The binder covered a stretch of Prp, a ribosomal processing cysteine protease from Clostridia, where a helix lies beside several strands and their connecting loops. Small and nonpolar residues make up much of this surface, with tyrosines and a few charged side chains among them.

The target sequence: MITVNIVRDKSGFIWQYIVDGHAGYDEAGKDIICAAVTAVAYTGINALMELAGIKSYGLENGYMICSVPTDISPELKEKVSIILETVAVGFKQLELSYGDYVTVLDEEV

The starting design, a helical minibinder of 69 residues: DPSMEEEMRDLIEQLREVAEEDPELREGAEKLISMLEDALENGPPDNISMIMSMAEYLIFMYEMRKRAQ

Backbone model:
């Protein structure tokens, strides 16, 4: 089971997502679900760097973590929100298609 | 599995080039190398498929960034 945690603040702004676990769909190196989740996750990290100038990438004990500061300008916050909502859409579509292997938790803290 | 071990060793070799050549990707590459080396020594963890997928994508990012230069 892959778990994707999407973390929002009280205003609904996504400031973090975490990818953890494994699909167990196919052999390592051939698991198309792991590959799809990875591509969506890195797209968010790369888009934040290339389009918003934000370095967000973290890796902890096999978790992939994307984090952004919440004290950024309103203009930058709007750009980041579009990027991260797009990533959230991608993860939720993977959950819809592969719900036995991918779970998305969308939480406000 | 001997073919999975060979694949992990190939990824490590490629990740070493990434770490050496691309400062932006170095930290991620070094962490993935450490995880793959641990998998070779101690057996693959349950999330080895995700670790290998992350490694493959980081190498792909390196190749794209190198072409853009």
């Amino acid at each position: 089971m892959i778990t994707v945690n999407i973390v929002r603040d009280k205003s609904g702004f996504i400031w973090q997502y975490i990818v953890d676990g494994h699909a167990g769909y196919d052999e390592a190196g051939k698991d198309i679900i792991c590959a799809a989740v990875t591509a969506v996750a890195y797209t968010g990290i790369n888009a934040l760097m290339e389009l918003a100038g934000i370095k967000s990438y973290g890796l902890e004990n096999g978790y992939m973590i994307c984090s952004v500061p919440t004290d950024i300008s309103p203009e930058l916050k709007e750009k980041v929100s579009i990027i991260l909502e797009t990533v959230a859409v991608g993860f939720k579509q993977l959950e819809l298609s592969y719900g036995d292997y991918v779970t998305v938790l969308d939480e406000e803290v | 599995d001997p073919s999975m071990e060979e694949e992990m060793r190939d990824l490590i070799e490629q990740l070493r080039e990434v770490a050496e050549e691309d400062p932006e990707l170095r930290e991620g590459a070094e962490k993935l190398i450490s995880m793959l080396e641990d998998a070779l020594e101690n057996g693959p963890p349950d999330n080895i498929s995700m670790i290998m997928s992350m490694a493959e994508y980081l190498i792909f990012m390196y190749e794209m960034r190198k072409r853009a230069q």

The structures and effects on binding described here are a prediction model's presumably reasonable guesses, and none was measured. At the start, the binder's third helix lay against target C34, T38 and Y42, while its second helix met target L59. A script chose the edits, applying each set to the best sequence so far, the working design.

Trial 1 was D46E/M54A. Binder D46, in a loop, hydrogen-bonded through its backbone to target H22, and M54, on helix 3, rested against target Y42, L59 and M64. The pair was predicted to destabilize the complex and was dropped. No reliable binding pose emerged. Alanine may have been too small to fill that nonpolar patch, though the loop edit could share the blame.

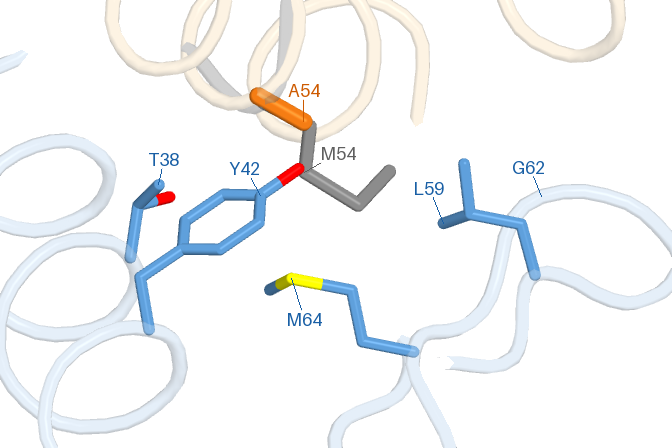
Binder edit M54A, with the old side chain in gray, the new one in orange, and target residues including Y42, L59 and M64 in blue. In every panel, a dashed line is a polar contact in that particular model; the discussion ignores those that don't recur across predictions.

Trial 2, K31A/M35E, changed helix 2. Binder K31 touched target L59 and hydrogen-bonded to its backbone, while M35 lay across target L59, N61 and G62. The edits were predicted to be harmless but no improvement, so the working design stayed as it was. A31 still touched target L59, and E35 met target N61 and hydrogen-bonded to the backbone of G62. New contacts perhaps offset the lost ones.

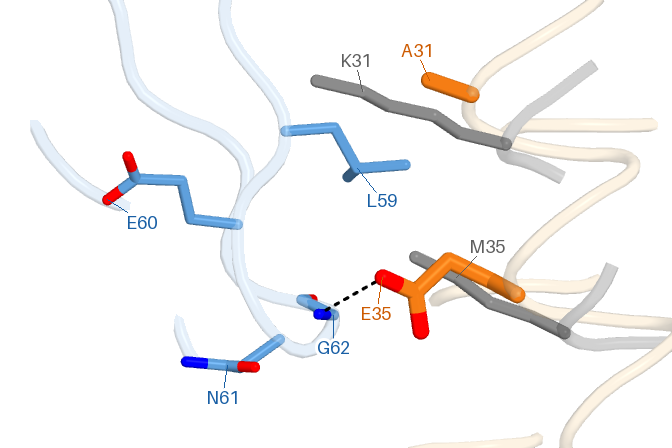
Binder edits K31A and M35E beside target L59, E60, N61 and G62.

In trial 3, M35H/M50V replaced the same helix 2 methionine along with binder M50, which reached from helix 3 to target I2, C34 and V37. Predicted binding was much weaker, and the binder could not be placed with confidence. A polar ring and a short, branched side chain may have been poor substitutes for long, flexible methionines.

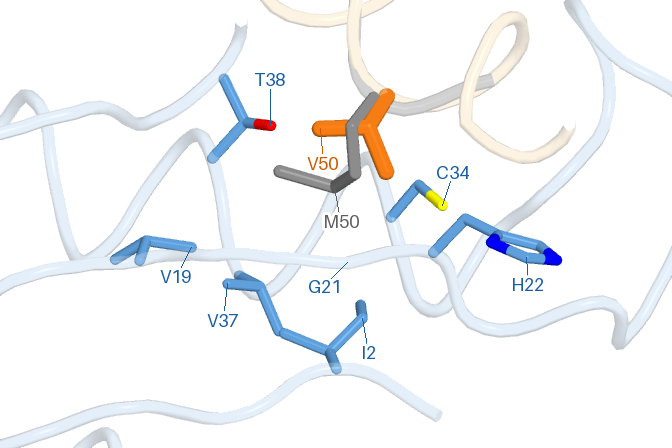
Binder edit M50V, laid onto the earlier design's pose, near target I2, C34 and V37.

Trial 4 brought K31R/D46P, altering the binder residues that hydrogen-bonded to target L59 and H22. It was predicted to diminish binding and left the pose uncertain. Proline restricts the backbone and could have reshaped the loop, but its effect could not be separated from that of the bulkier arginine.

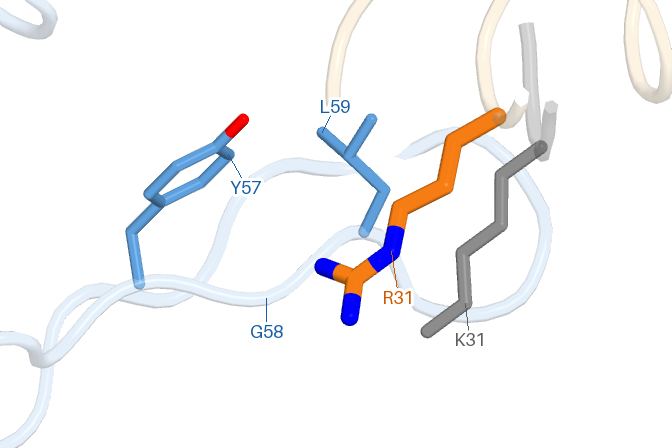
Binder edit K31R next to target Y57, G58 and L59.

Trial 5, M54I/M61R, replaced helix 3 methionines that both leaned on target Y42. This was predicted to be very harmful, and no dependable arrangement of the complex was found. Arginine may have put a charge where nonpolar packing was preferred, or isoleucine's shape may have fitted poorly.

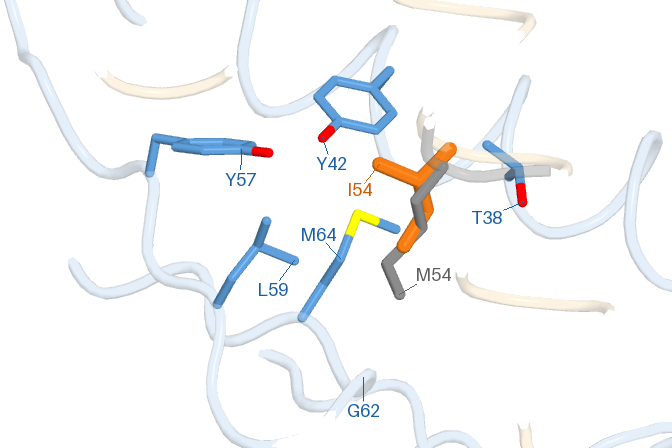
Binder edit M54I among target Y42, L59 and M64.

Trial 6 was G28D/N47S. Binder G28, on helix 2, only grazed target Y57 and L59, and N47, on helix 3, made glancing contact with the target loops around H22 and N61. The edits were predicted to stabilize the complex and entered the working design. D28 lay against target Y57 and L59 and hydrogen-bonded to the tyrosine, while S47 hydrogen-bonded to the backbone of target N61. Either could explain the gain, and replacing glycine may also have steadied the helix.

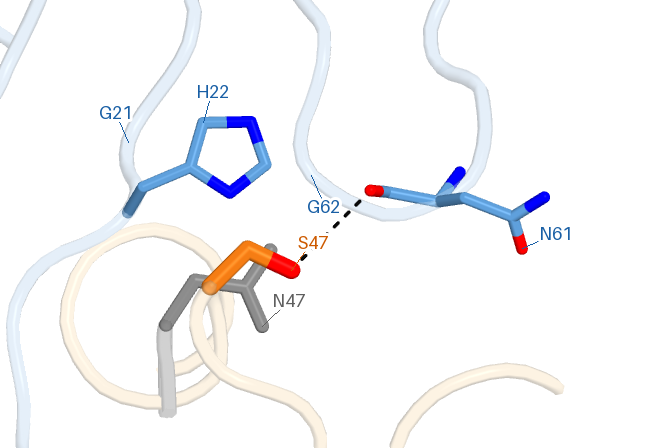
Binder edit N47S with target G21, H22, N61 and G62.

Trial 7 made M50F/M54V on helix 3. In the working design, M50 touched target I2, G21 and C34, and M54 touched target Y42, G62 and M64. Predicted binding was stronger, and both edits were kept. F50 settled against target V19, G21, G62 and M64, and V54 against target Y42, L59 and M64. Glycines leave room for a flat ring, which plausibly suited phenylalanine. Valine may have complemented that larger neighbor, whereas the earlier alanine and isoleucine at 54 had come with different partner edits.

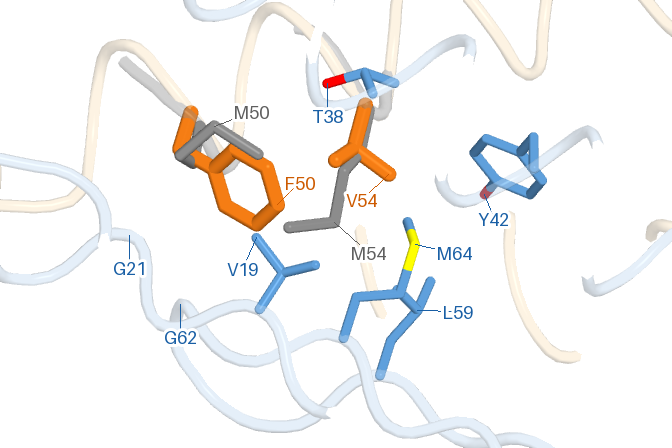
Binder edits M50F and M54V with target V19, G21, Y42, L59, G62 and M64.

In trial 8, K31S/F50Y shortened the binder lysine lying on target L59 and added a hydroxyl to the ring beside target V19 and M64. It was predicted to destabilize the complex severely, with no trustworthy pose. Burying a hydroxyl without a hydrogen-bond partner is costly and is a likely explanation, although serine could also have weakened helix 2.

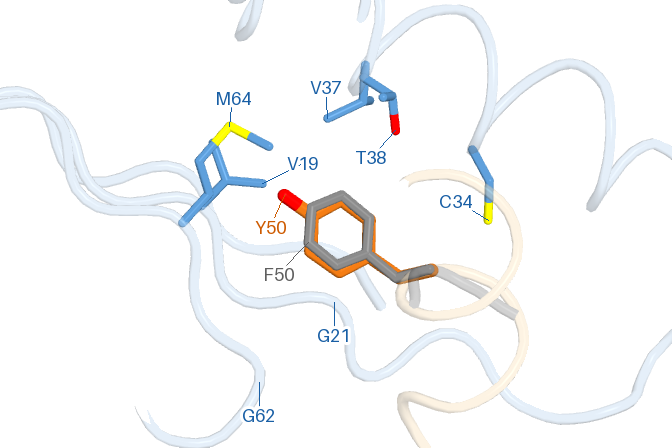
Binder edit F50Y among target V19, G21, G62 and M64.

Trial 9 was S47A/Y57I. Binder S47 was now modelled against target H22, and the binder's own Y57 spread over T38, A39 and Y42 on the target helix. Predicted binding was far weaker, and the binder's position became uncertain. Isoleucine probably could not cover the surface that the tyrosine ring had, and alanine also removed serine's hydroxyl.

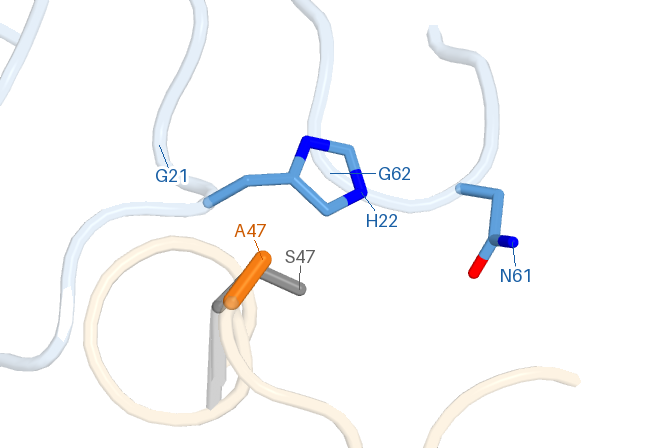
Binder edit S47A near target G21, H22, N61 and G62.

Trial 10, I51A/E56H, involved helix 3 residues with little direct role: I51 just brushed target G62, and E56 had no lasting target contact. The pair was predicted to be harmful. Neither new residue engaged the target consistently, and binder M35 lost its contacts with target L59 and E60, although hydrogen bonds appeared elsewhere. The cost may have been indirect, through altered packing within the binder.

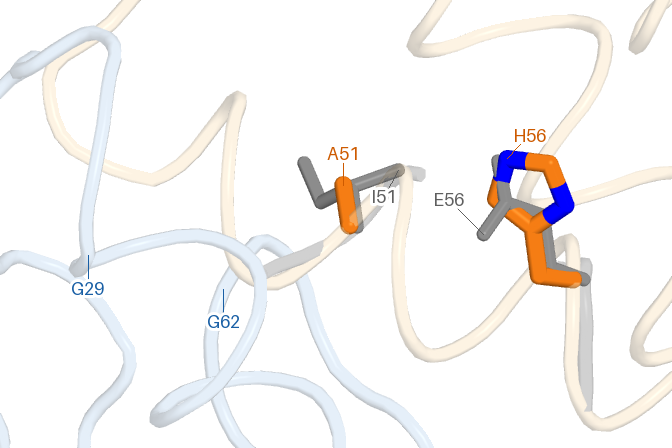
Binder edits I51A and E56H with target G29 and G62.

Trial 11 introduced D46F/S49D, where binder D46 had rested on target H22 and S49 had skimmed target Y25 and C34. It was predicted to diminish binding. F46 made only faint contact with the target loop. D49 formed a salt bridge with target K30 but also sat near target D31, so repulsion between like charges and looser loop packing may have outweighed the attraction.

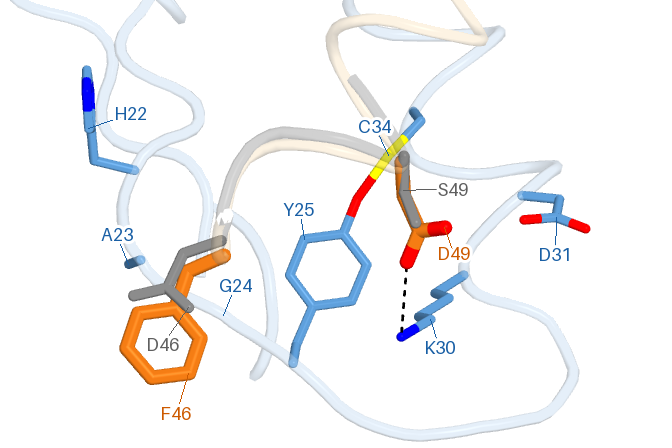
Binder edits D46F and S49D near target H22, G24, K30 and D31.

Trial 12, E7T/D46T, paired an edit at binder E7, on helix 1 and without regular target contact, with another replacement of the aspartate on target H22. Predicted binding was weaker. T7 stayed off the interface, and T46 hydrogen-bonded to the backbone of target H22. These contacts did not explain the decline.

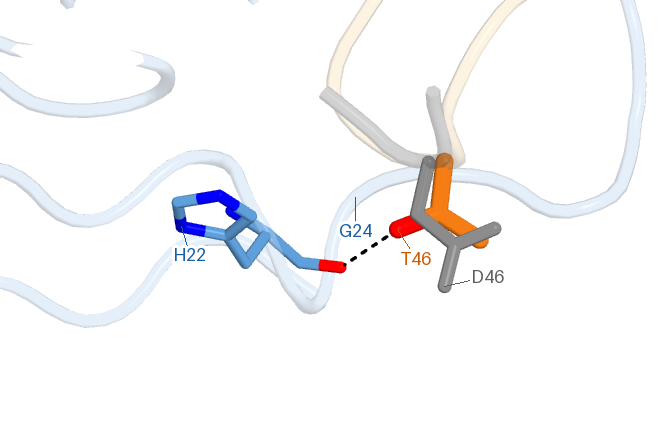
Binder edit D46T beside target H22 and G24.

Trial 13 was E7N/M35K. While binder E7 was unengaged, M35 lay along target L59, E60 and N61. The edits were predicted to diminish binding sharply and gave no convincing pose. Since glutamate at 35 had been tolerated in trial 2, charge alone seemed an insufficient reason. A positive group may have suited this spot particularly badly.

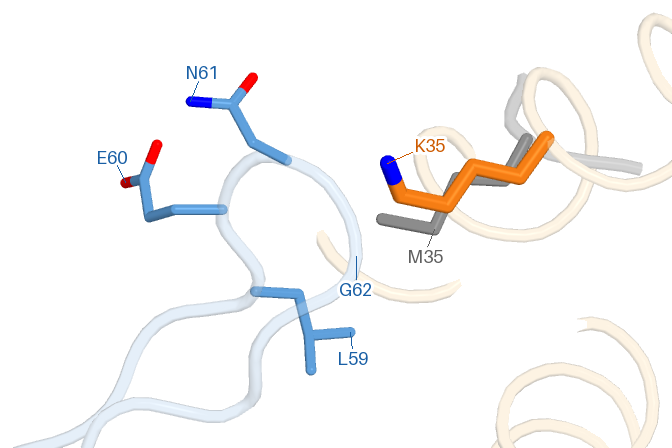
Binder edit M35K alongside target L59, E60, N61 and G62.

In trial 14, E7Y/E24K changed binder glutamates on helix 1 and in the following loop, neither in steady contact with the target. The pair was predicted to destabilize the complex. The replacements found no stable partners on the target either, so the contacts offered no explanation, though the binder did become less negative.

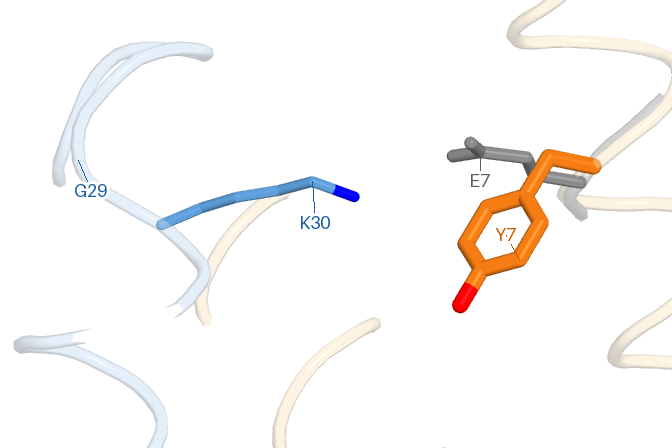
Binder edit E7Y with target G29 and K30.

Trial 15 made D28Y/S49M. Binder D28 touched and hydrogen-bonded to target Y57, while S49 scarcely reached target Y25 and C34. The edits were predicted to boost binding and joined the working design. Y28 lay against target Y57 and L59 and hydrogen-bonded to the backbone of that tyrosine, M49 contacted target D31, and binder E24 gained a salt bridge with target K55. The larger side chains probably extended the covered surface, though neither was tested alone.

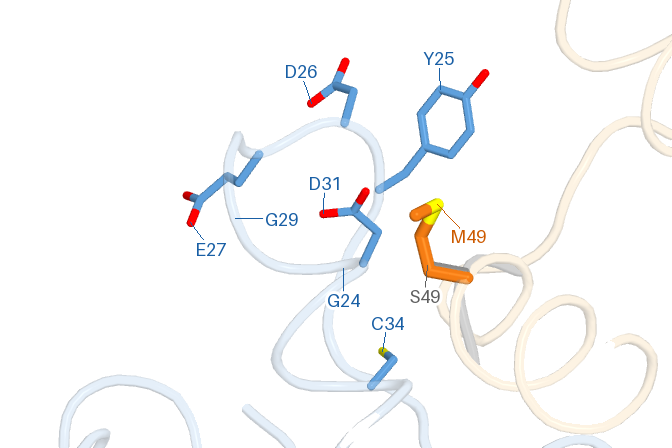
Binder edit S49M near target Y25, D31 and C34.

Trial 16 was P44W/S47T, replacing a binder loop proline that sat on target Y25 and the serine against target H22. It was predicted to be very harmful. W44 still met target Y25, and T47 touched target G21, H22 and G62, but binder Y28 lost contact with target L59. Those modest shifts hardly accounted for so large a drop. Losing proline's rigidity or crowding the start of helix 3 may have mattered.

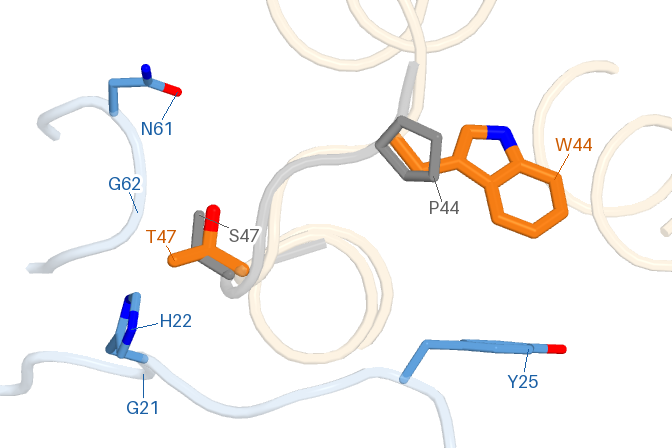
Binder edits P44W and S47T with target G21, H22, Y25 and G62.

Trial 17, M49R/F50H, changed the binder methionine on target D31 and the phenylalanine against target V19, G21, G62 and M64. Predicted binding was much weaker, with no reliable placement. Like tyrosine in trial 8, histidine brought polar atoms to a nonpolar site, which may have cost more than arginine could gain near an aspartate.

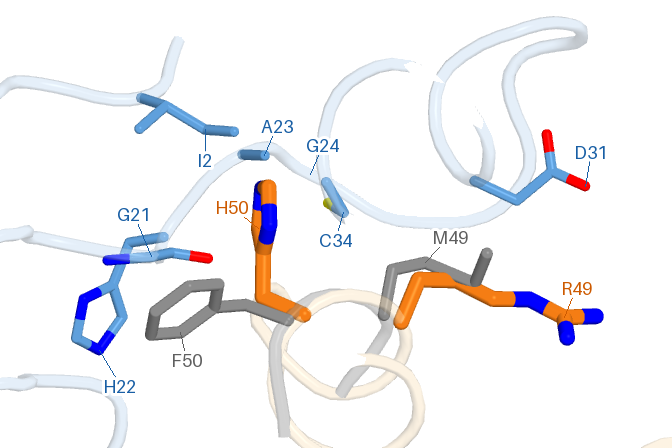
Binder edits M49R and F50H, laid onto the earlier design's pose, near target G21, H22, D31 and C34.

Trial 18 was K31R/D46I. Binder K31 now formed a salt bridge with target E60, while D46 touched target H22 and shared a backbone-to-backbone hydrogen bond with target G24. The pair was predicted to destabilize the complex greatly, leaving the pose unresolved. Isoleucine may have disfavored a loop shape that aspartate supported, but, as in trial 4, arginine could have contributed.

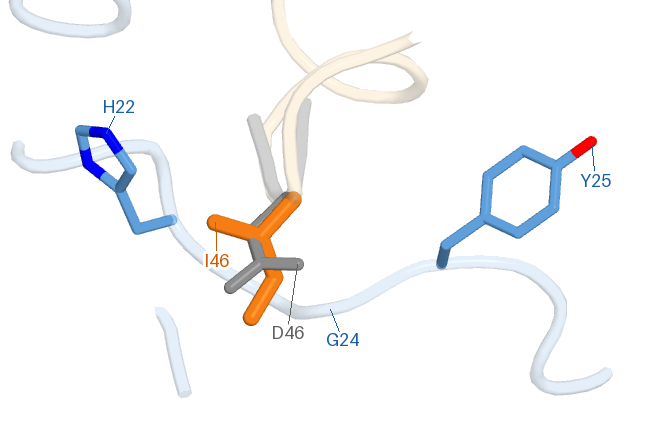
Binder edit D46I, laid onto the earlier design's pose, beside target H22, G24 and Y25.

The best design overall was the one from trial 15, carrying G28Y/N47S/S49M/M50F/M54V relative to the start. Its predicted binding was far stronger than the starting design's, and its interface was modelled with confidence.

The final sequence: DPSMEEEMRDLIEQLREVAEEDPELREYAEKLISMLEDALENGPPDSIMFIMSVAEYLIFMYEMRKRAQ

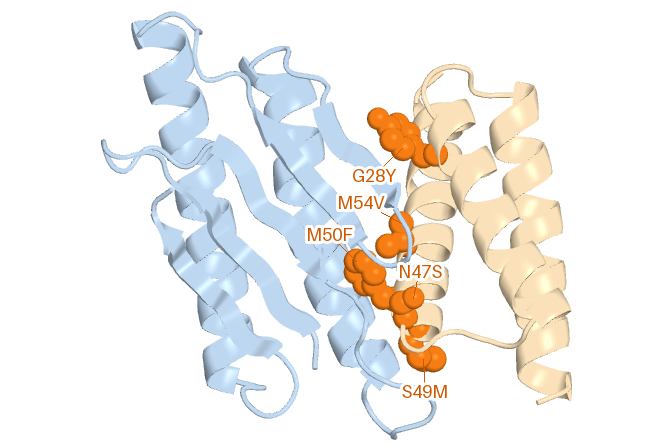
The whole final complex, with the target in pale blue, the binder in pale orange, and side chains that differ from the start as orange spheres.

Against this target, the predictions favored a largely nonpolar face on binder helix 3. Phenylalanine at 50 lay against target V19, M64 and the nearby glycines, valine at 54 met target Y42, L59 and M64, and tyrosine at 57 and methionine at 61 covered the target helix. On helix 2, binder Y28, L32 and M35 gathered around target L59. Around this core, the favored design had a small serine at 47, methionine at 49, and proline and aspartate at loop positions 44 and 46. Binder S53 hydrogen-bonded to target C34 and T38, and binder E24 and K31 paired with target K55 and E60.

Because edits came in pairs, the warnings about single positions are tentative. The predictions disfavored variants with polar rings or valine at binder position 50, isoleucine at 57, lysine or histidine at 35, arginine at 61, a charged side chain at 49, or added bulk at 44 and 47. Every variant that replaced binder D46 also had weaker predicted binding.